# Designing a nanobody against PpiD

The target is the PpiC domain of the periplasmic chaperone PpiD from Haemophilus ducreyi: KGETHLAHIQLANEEKAKQVAEALKQGTDFAMLANDTSTDSLSAQQGGDLGWTKAGIFPEIFEQTANALAINEVSEPVKVDNNYHIIKVLD

The starting nanobody, numbered sequentially along its chain: QVQLQESGGGLVQAGSSLRLACAATGSILSLYFVGWYRQAPGKQRGMVAIITPKGRIDYADSVKGRFTISRDNAKNTVYLQMNSLKPEDTATYYCHAFRIGDEDEDEDDNNYWGQGTQVTVSS

Predicted starting complex, target first:
Amino acid sequence: KGETHLAHIQLANEEKAKQVAEALKQGTDFAMLANDTSTDSLSAQQGGDLGWTKAGIFPEIFEQTANALAINEVSEPVKVDNNYHIIKVLD
Amino acid sequence: QVQLQESGGGLVQAGSSLRLACAATGSILSLYFVGWYRQAPGKQRGMVAIITPKGRIDYADSVKGRFTISRDNAKNTVYLQMNSLKPEDTATYYCHAFRIGDEDEDEDDNNYWGQGTQVTVSS
Repeated sequence: KGETHLAHIQLANEEKAKQVAEALKQGTDFAMLANDTSTDSLSAQQGGDLGWTKAGIFPEIFEQTANALAINEVSEPVKVDNNYHIIKVLD
Repeated sequence: QVQLQESGGGLVQAGSSLRLACAATGSILSLYFVGWYRQAPGKQRGMVAIITPKGRIDYADSVKGRFTISRDNAKNTVYLQMNSLKPEDTATYYCHAFRIGDEDEDEDDNNYWGQGTQVTVSS
């Protein structure tokens, strides 16, 4: 197989990432937060959905974070290049 | 600072309707994710309905088709219309507002809870 169904919320700074992470812990839907807050415009309109992706497409830190998650699990904010990401495995 | 005041709770018979209101002072609610949450004694607080700054709406499965969240910007108020009430809907209902901002470092300014209003539904 080798494909993973991922979503993410991309944020410009750590403070926004912490705010979004807190909202997720309070029960706000991941897709709603992605739609309203993610700076990745391509995925934001689709609830952060990145589709089925193959290994090696994303920076190593992103992929390591995603590989540690169970299905439906959401990561803590991680810094990837100049942005912060909150990552979810959808399926 | 944002102040949230819930109203509209009460004791009603099963099958009845109630309309909760969350009125705000101190800021404009349309800039916030605004939600209704409920907590029954001995249970964890759970999301009931939420409306986003962009106007997207979500509901808990247990209330879909019976509850409607709406926002009246002129009154700076968010409503929860609760129809076909069941005894299982009995809880304290809380209004919650939070904002994802890009400039203000004061995190206390972006997350607020109301005091709660009791809804009791008798069979």

All structures and binding changes here are computed rather than measured, reflecting how a model judges each variant's interface.

## F to G at position 33, D to S at 58, D to M at 102

Binder F33 in CDR1 packs against target L33, D36 and T37. In CDR2, D58 touches target M32 near the like-charged D29, while D102 in CDR3 has no steady partner. Does this variant gain or lose affinity?

Prediction: It loses a great deal, and the starting design remains the incumbent, the best so far. No reliable pose emerges. Losing the aromatic ring is a plausible cause, though not an isolated one.

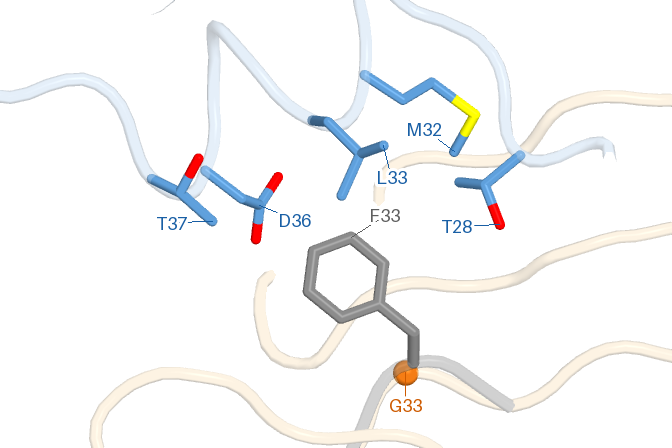
F to G at position 33, overlaid on the earlier pose near target L33, D36 and T37, with the old side chain gray, the new orange and target residues blue. Only one of the repeated predictions is pictured each time, with dashes for its possible hydrogen bonds; only those that persist from model to model count as bonds in the text.

## F to R at position 33, I to T at 50

Binder F33 lies against target L33, D36 and T37, and I50 in CDR2 against M32. What is the binding verdict?

Prediction: Unfavorable, with far weaker binding. The model cannot place the variant confidently. Polar side chains probably suit the greasy M32 and L33 poorly.

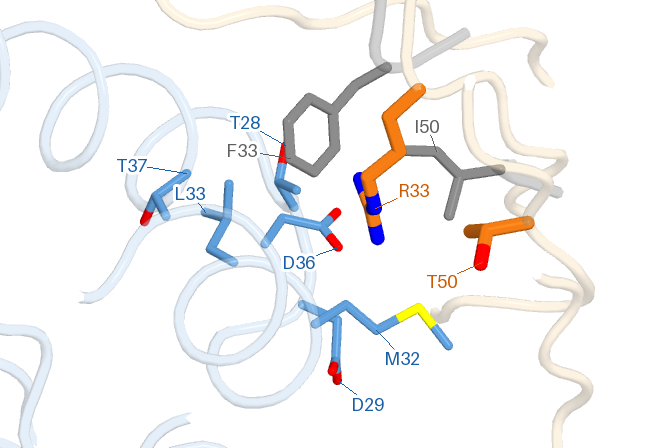
F to R at position 33 and I to T at 50, near target M32, L33 and D36.

## R to S at position 56, I to L at 100

Binder R56 in CDR2 hydrogen-bonds to target N35, and I100 in CDR3 nestles among K16, Q19, V20 and T37. Is this variant likely to be stickier?

Prediction: No, likely less sticky. The pose is uncertain, so contacts cannot explain the loss.

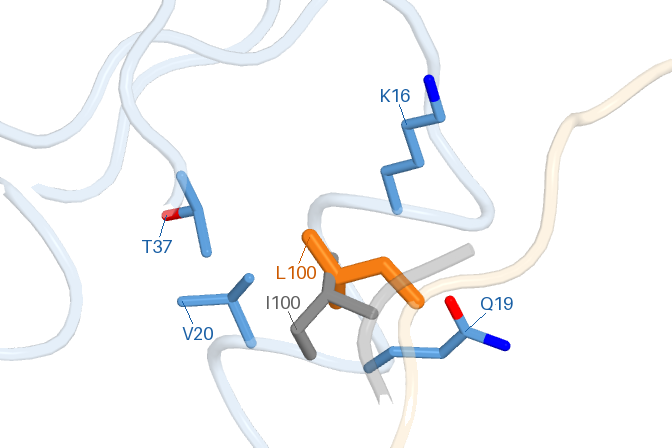
I to L at position 100, among target K16, Q19, V20 and T37.

## T to Y at position 52, I to L at 100

Binder T52 in CDR2 touches target M32 and hydrogen-bonds to D36, while I100 meets K16, Q19, V20 and T37. Is complex formation favored or disfavored?

Prediction: Strongly disfavored, with no dependable pose. Tyrosine may crowd position 52, and leucine's different branching may fit poorly at 100.

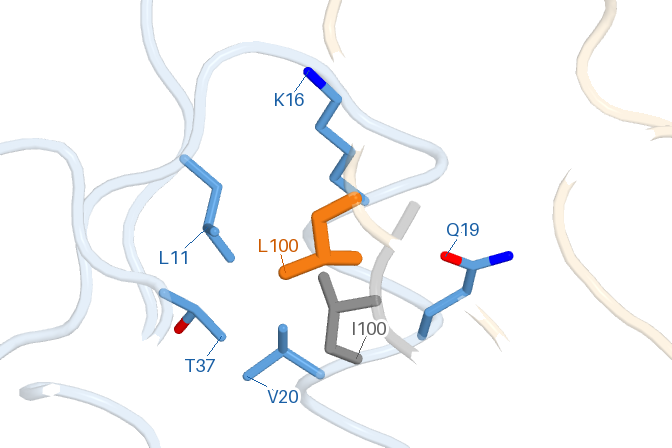
I to L at position 100, beside target L11, K16, V20 and T37.

## T to H at position 52, F to L at 98, N to A at 110

Binder T52 bonds to target D36. In CDR3, F98 covers target A23, T28 and L33, and N110 grazes Q19. Does binding survive intact?

Prediction: No, it weakens sharply, and the pose is unresolved. A ring at 52 again accompanies a loss, although shrinking F98 could also contribute.

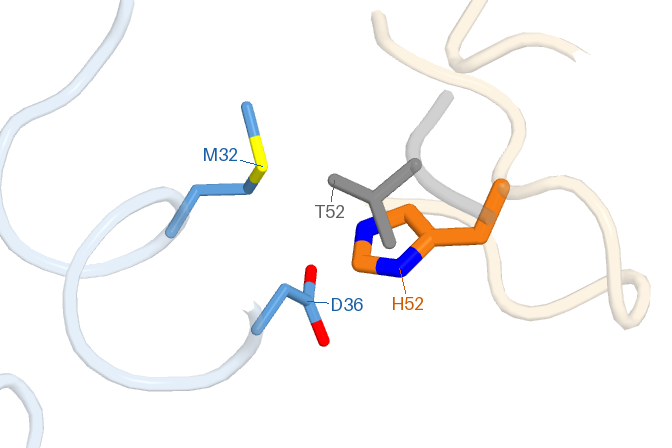
T to H at position 52, beside target M32 and D36.

## T to S at position 52, R to S at 56, N to Y at 110

Binder T52 and R56 hydrogen-bond to target D36 and N35 respectively, and N110 skims Q19. Would these substitutions make a poorer binder?

Prediction: No, a far better one, and it becomes the incumbent. S52 keeps the D36 bond, S56 trades N35 for M32, and Y110 only brushes Q19. Binder F33 gains contact with M32 as D58 loses it. Smaller side chains may let CDR2 settle better, but serine at 56 also appeared in a losing variant, and no single substitution earns the credit.

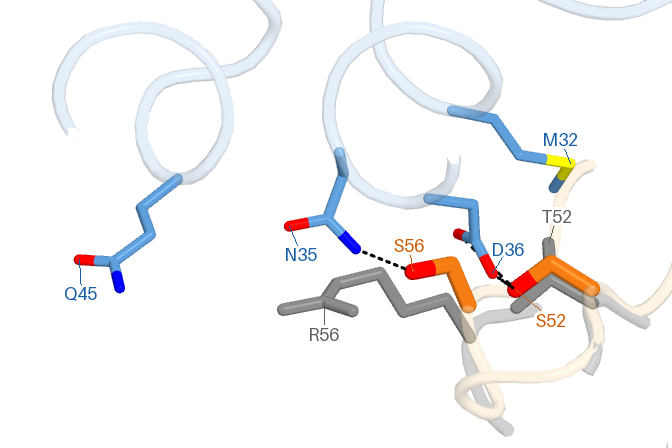
R to S at position 56 and T to S at 52, near target M32, N35 and D36.

## S to H at position 56, F to M at 98, D to E at 102

Binder S56 rests on target M32, F98 covers A23 and T28, and D102 grazes K16. Is affinity gained or lost?

Prediction: It is lost, and the incumbent stands. H56 leaves M32 to touch N35 and hydrogen-bond to D36. M98 retains only A23, and E102 brushes Q19. The new bond may not repay the lost packing.

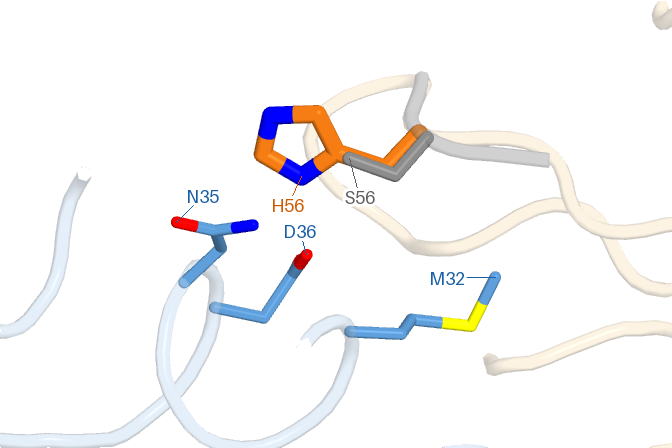
S to H at position 56, near target M32, N35 and D36.

## D to K at position 58, G to K at 101, E to D at 105

Binder D58 sits near the negative target D29. In CDR3, the G101 backbone bonds to Q19, and E105 has no steady partner. What is the verdict on binding?

Prediction: Unfavorable, with weaker binding. K58 forms a salt bridge with D29, K101 keeps the backbone bond, and D105 stays unengaged. Binder F98 shifts from T28 to Q19, and I100 loses Q19, so disturbed CDR3 packing may outweigh the charge pairing.

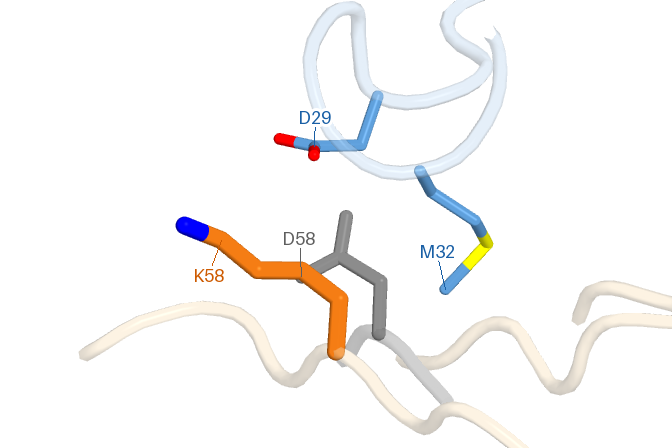
D to K at position 58, near target D29 and M32.

## L to I at position 31, D to Q at 58, Y to V at 110

Binder L31 in CDR1 has no steady contact, D58 faces target D29, and Y110 skims Q19. Is a stickier binder likely?

Prediction: Yes, likely stickier, making this the new incumbent. Q58 packs against target T28 and D29, hydrogen-bonding to D29 and to the backbone of G27 and D29. Neither I31 nor V110 makes steady contact, and F98 loses T28. Replacing charge repulsion with hydrogen bonds is the likeliest explanation, although it is not tested alone.

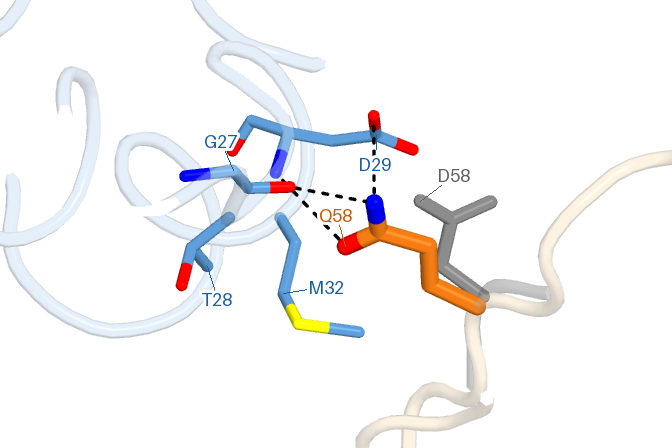
D to Q at position 58, beside target G27, T28 and D29.

## S to V at position 52, D to I at 102, V to M at 110

Binder S52 bonds to target D36, D102 now forms a salt bridge with K16, and V110 has no steady partner. Do these substitutions favor complex formation?

Prediction: No, they strongly disfavor it. V52 keeps M32 but cannot bond to D36, I102 touches T39 instead of K16, and M110 stays unengaged. Binder K54 also loses its backbone bond to D36. Removing these polar links probably loosens both loops.

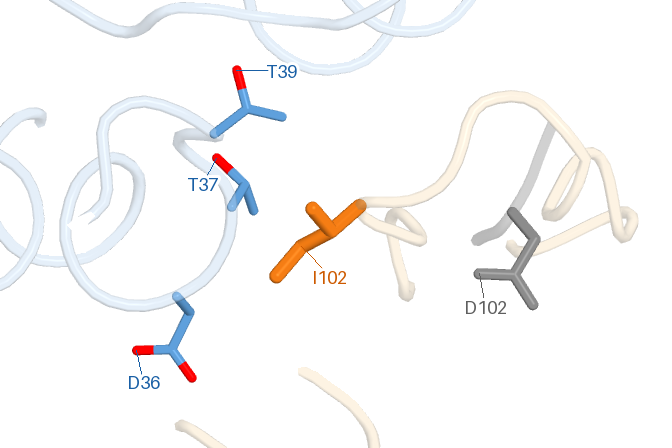
D to I at position 102, with the old binder overlaid on the new pose, near target D36, T37 and T39.

## Q to L at position 58, G to E at 101, E to Y at 107

Binder Q58 bonds to target G27 and D29, the G101 backbone bonds to Q19, and E107 in CDR3 lacks a steady contact. Does binding come through intact?

Prediction: No, it weakens greatly. L58 merely packs against D29, and S56 loses M32. E101 preserves the backbone bond, while Y107 finds no partner. The loss of glutamine's hydrogen bonds is a likely cause.

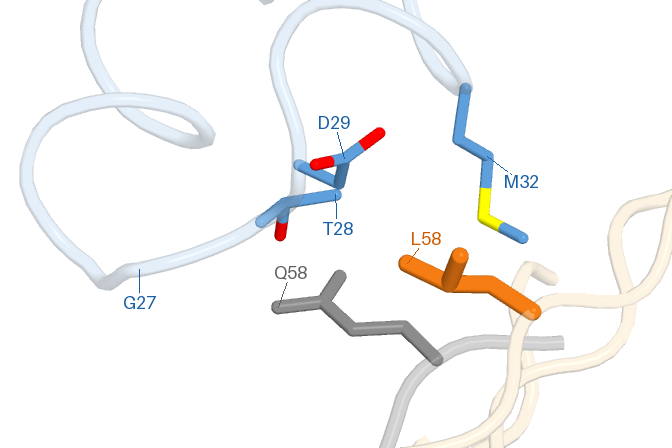
Q to L at position 58, beside target G27, T28 and D29.

## F to L at position 98, G to R at 101, D to G at 102

Binder F98 touches target A23, G101 bonds to Q19, and D102 pairs with K16. Would this be a poorer binder?

Prediction: Yes, a much poorer one. L98 still meets A23, and R101 keeps its backbone bond while adding packing against Q19, but G102 loses the salt bridge. That loss, or altered loop shape from moving the glycine, could be responsible.

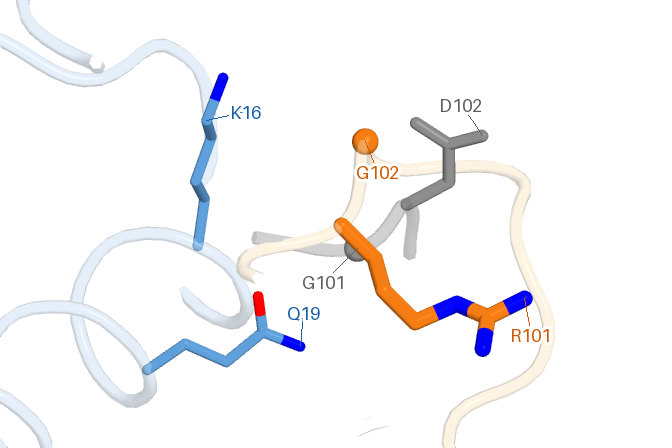
G to R at position 101 and D to G at 102, near target K16 and Q19.

## I to Y at position 50, F to L at 98

Binder I50 packs against target T28 and M32, and F98 against A23. Does affinity rise or fall?

Prediction: It falls steeply, leaving no trustworthy pose. Tyrosine may be too bulky at 50, though every variant with L98 has fared badly.

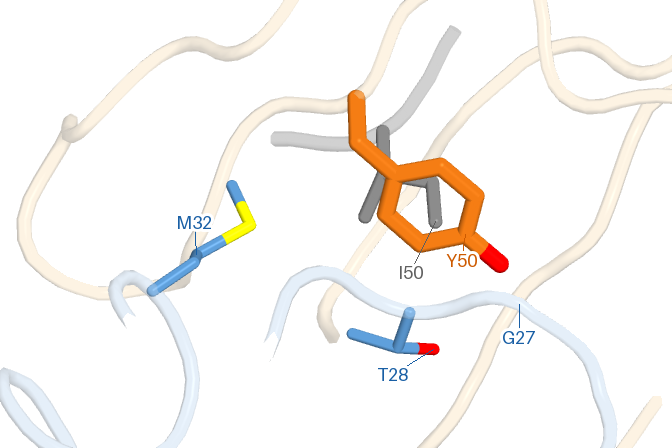
I to Y at position 50, near target G27, T28 and M32.

## F to I at position 33, P to T at 53

Binder F33 spans target M32, L33, D36 and T37, while P53 in CDR2 brushes D36. What is the binding verdict here?

Prediction: Unfavorable, as binding weakens. I33 reaches only T28 and D36. T53 gains hydrogen bonds to D36, but S52 and K54 lose theirs. CDR3 picks up contacts with Q19 and V20, apparently too little to replace the ring's broad coverage.

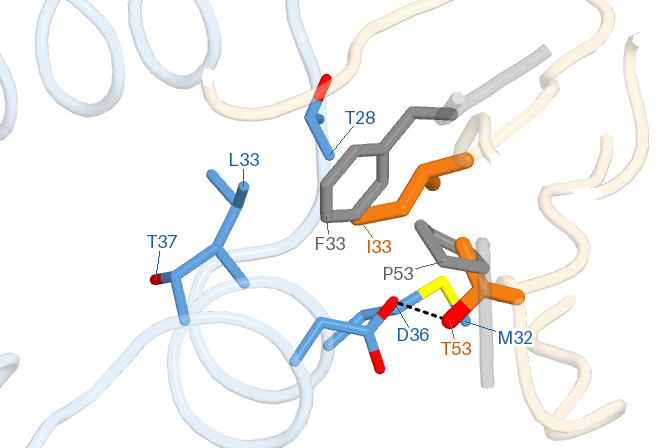
F to I at position 33 and P to T at 53, near target T28, M32, L33 and D36.

## I to S at position 28, V to Y at 110

Neither binder I28 in CDR1 nor V110 steadily touches the target. Are these substitutions likely to make it stickier?

Prediction: Yes, likely stickier, and this variant becomes the incumbent. Y110 packs against target Q19, while S28 makes no steady contact. The added packing may help, but tyrosine only grazed Q19 earlier and was dropped in an improved variant, so its value may depend on context.

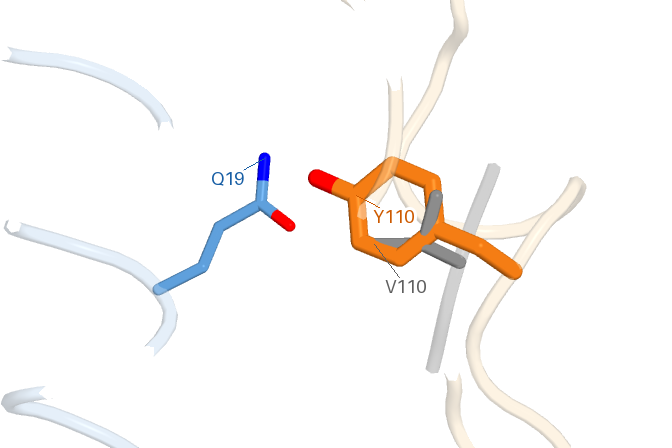
V to Y at position 110, beside target Q19.

## F to H at position 33, R to W at 99, Y to P at 110

Binder F33 covers target M32, L33, D36 and T37. In CDR3, R99 skims Q19 and Y110 packs against it. Is the complex favored or disfavored?

Prediction: Heavily disfavored. H33 hydrogen-bonds to D36 but abandons the other three residues, and K54 loses its backbone bond to D36. W99 still grazes Q19 and P110 still packs there. Lost hydrophobic coverage probably matters, and proline may distort the loop.

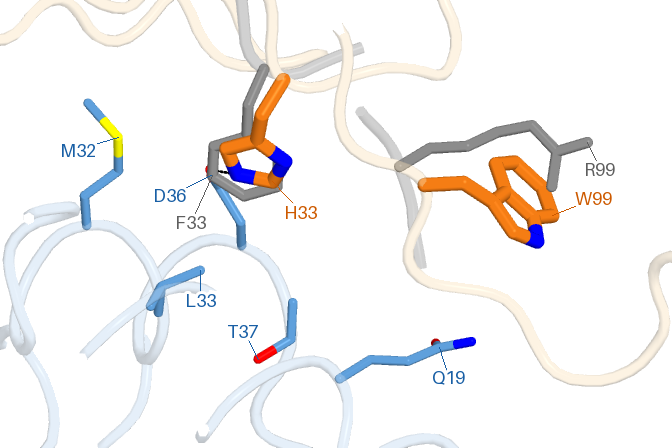
F to H at position 33 and R to W at 99, near target Q19, M32, L33 and D36.

## R to Q at position 99, I to Q at 100

Binder R99 brushes target Q19, and I100 sits among K16, Q19, V20 and T37. Is binding preserved?

Prediction: No, it weakens drastically. Q99 has no steady contact. Q100 bonds to the K16 backbone and keeps T37, but loses Q19 and V20. A polar amide seems a poor match for this partly hydrophobic site.

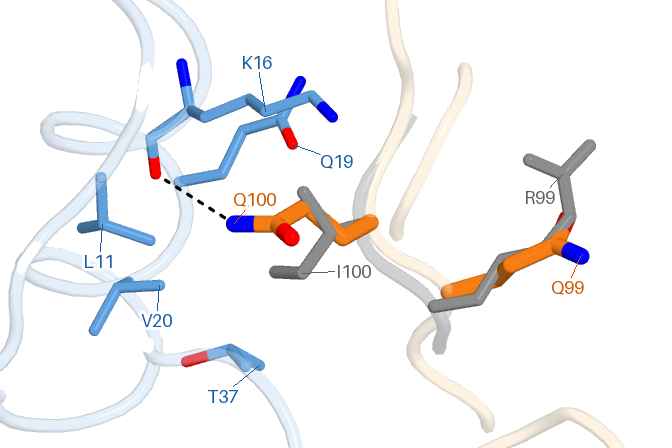
I to Q at position 100 and R to Q at 99, near target K16, Q19, V20 and T37.

## What the predictions favor

The best design carries S28, I31, S52, S56, Q58 and Y110. It has a confidently modelled interface and is predicted to bind far better than the start: QVQLQESGGGLVQAGSSLRLACAATGSSLSIYFVGWYRQAPGKQRGMVAIISPKGSIQYADSVKGRFTISRDNAKNTVYLQMNSLKPEDTATYYCHAFRIGDEDEDEDDYNYWGQGTQVTVSS

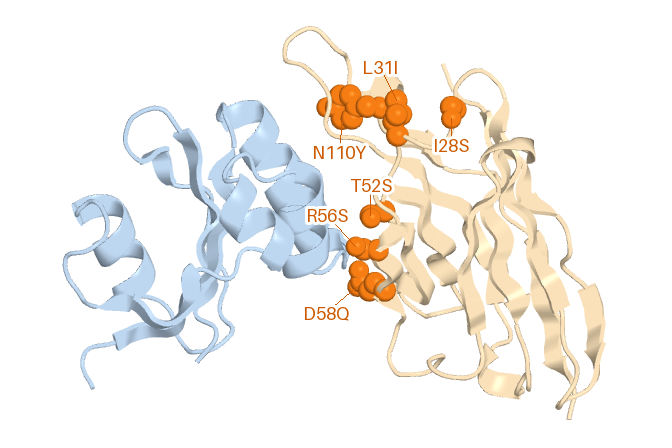
The final complex, with the target pale blue, the binder pale orange and side chains that differ from the start as orange spheres.

The predictions favor hydrophobic packing on the target's helices: binder F33 across M32, L33, D36 and T37, I50 on M32 and nearby T28, F98 on A23, and I100 among K16, Q19, V20 and T37. Every variant replacing one of these four fares worse, though always alongside other substitutions.

In CDR2, they favor a small hydroxyl at binder position 52 for target D36, serine at 56 against M32, and a neutral amide at 58 for the G27 to D29 loop, with K54 bonding to N35 and D36. In CDR3, binder G101 and Y110 meet target Q19, the acidic D102 pairs with K16, and E103 bonds to N13.

The patterns to avoid appear to be rings at binder positions 50 and 52, polar replacements at 33 and 100, like charge or plain hydrocarbon at 58, and loss of the acid at 102. An extra hydrogen bond or salt bridge is no assurance of better predicted binding when existing packing is lost.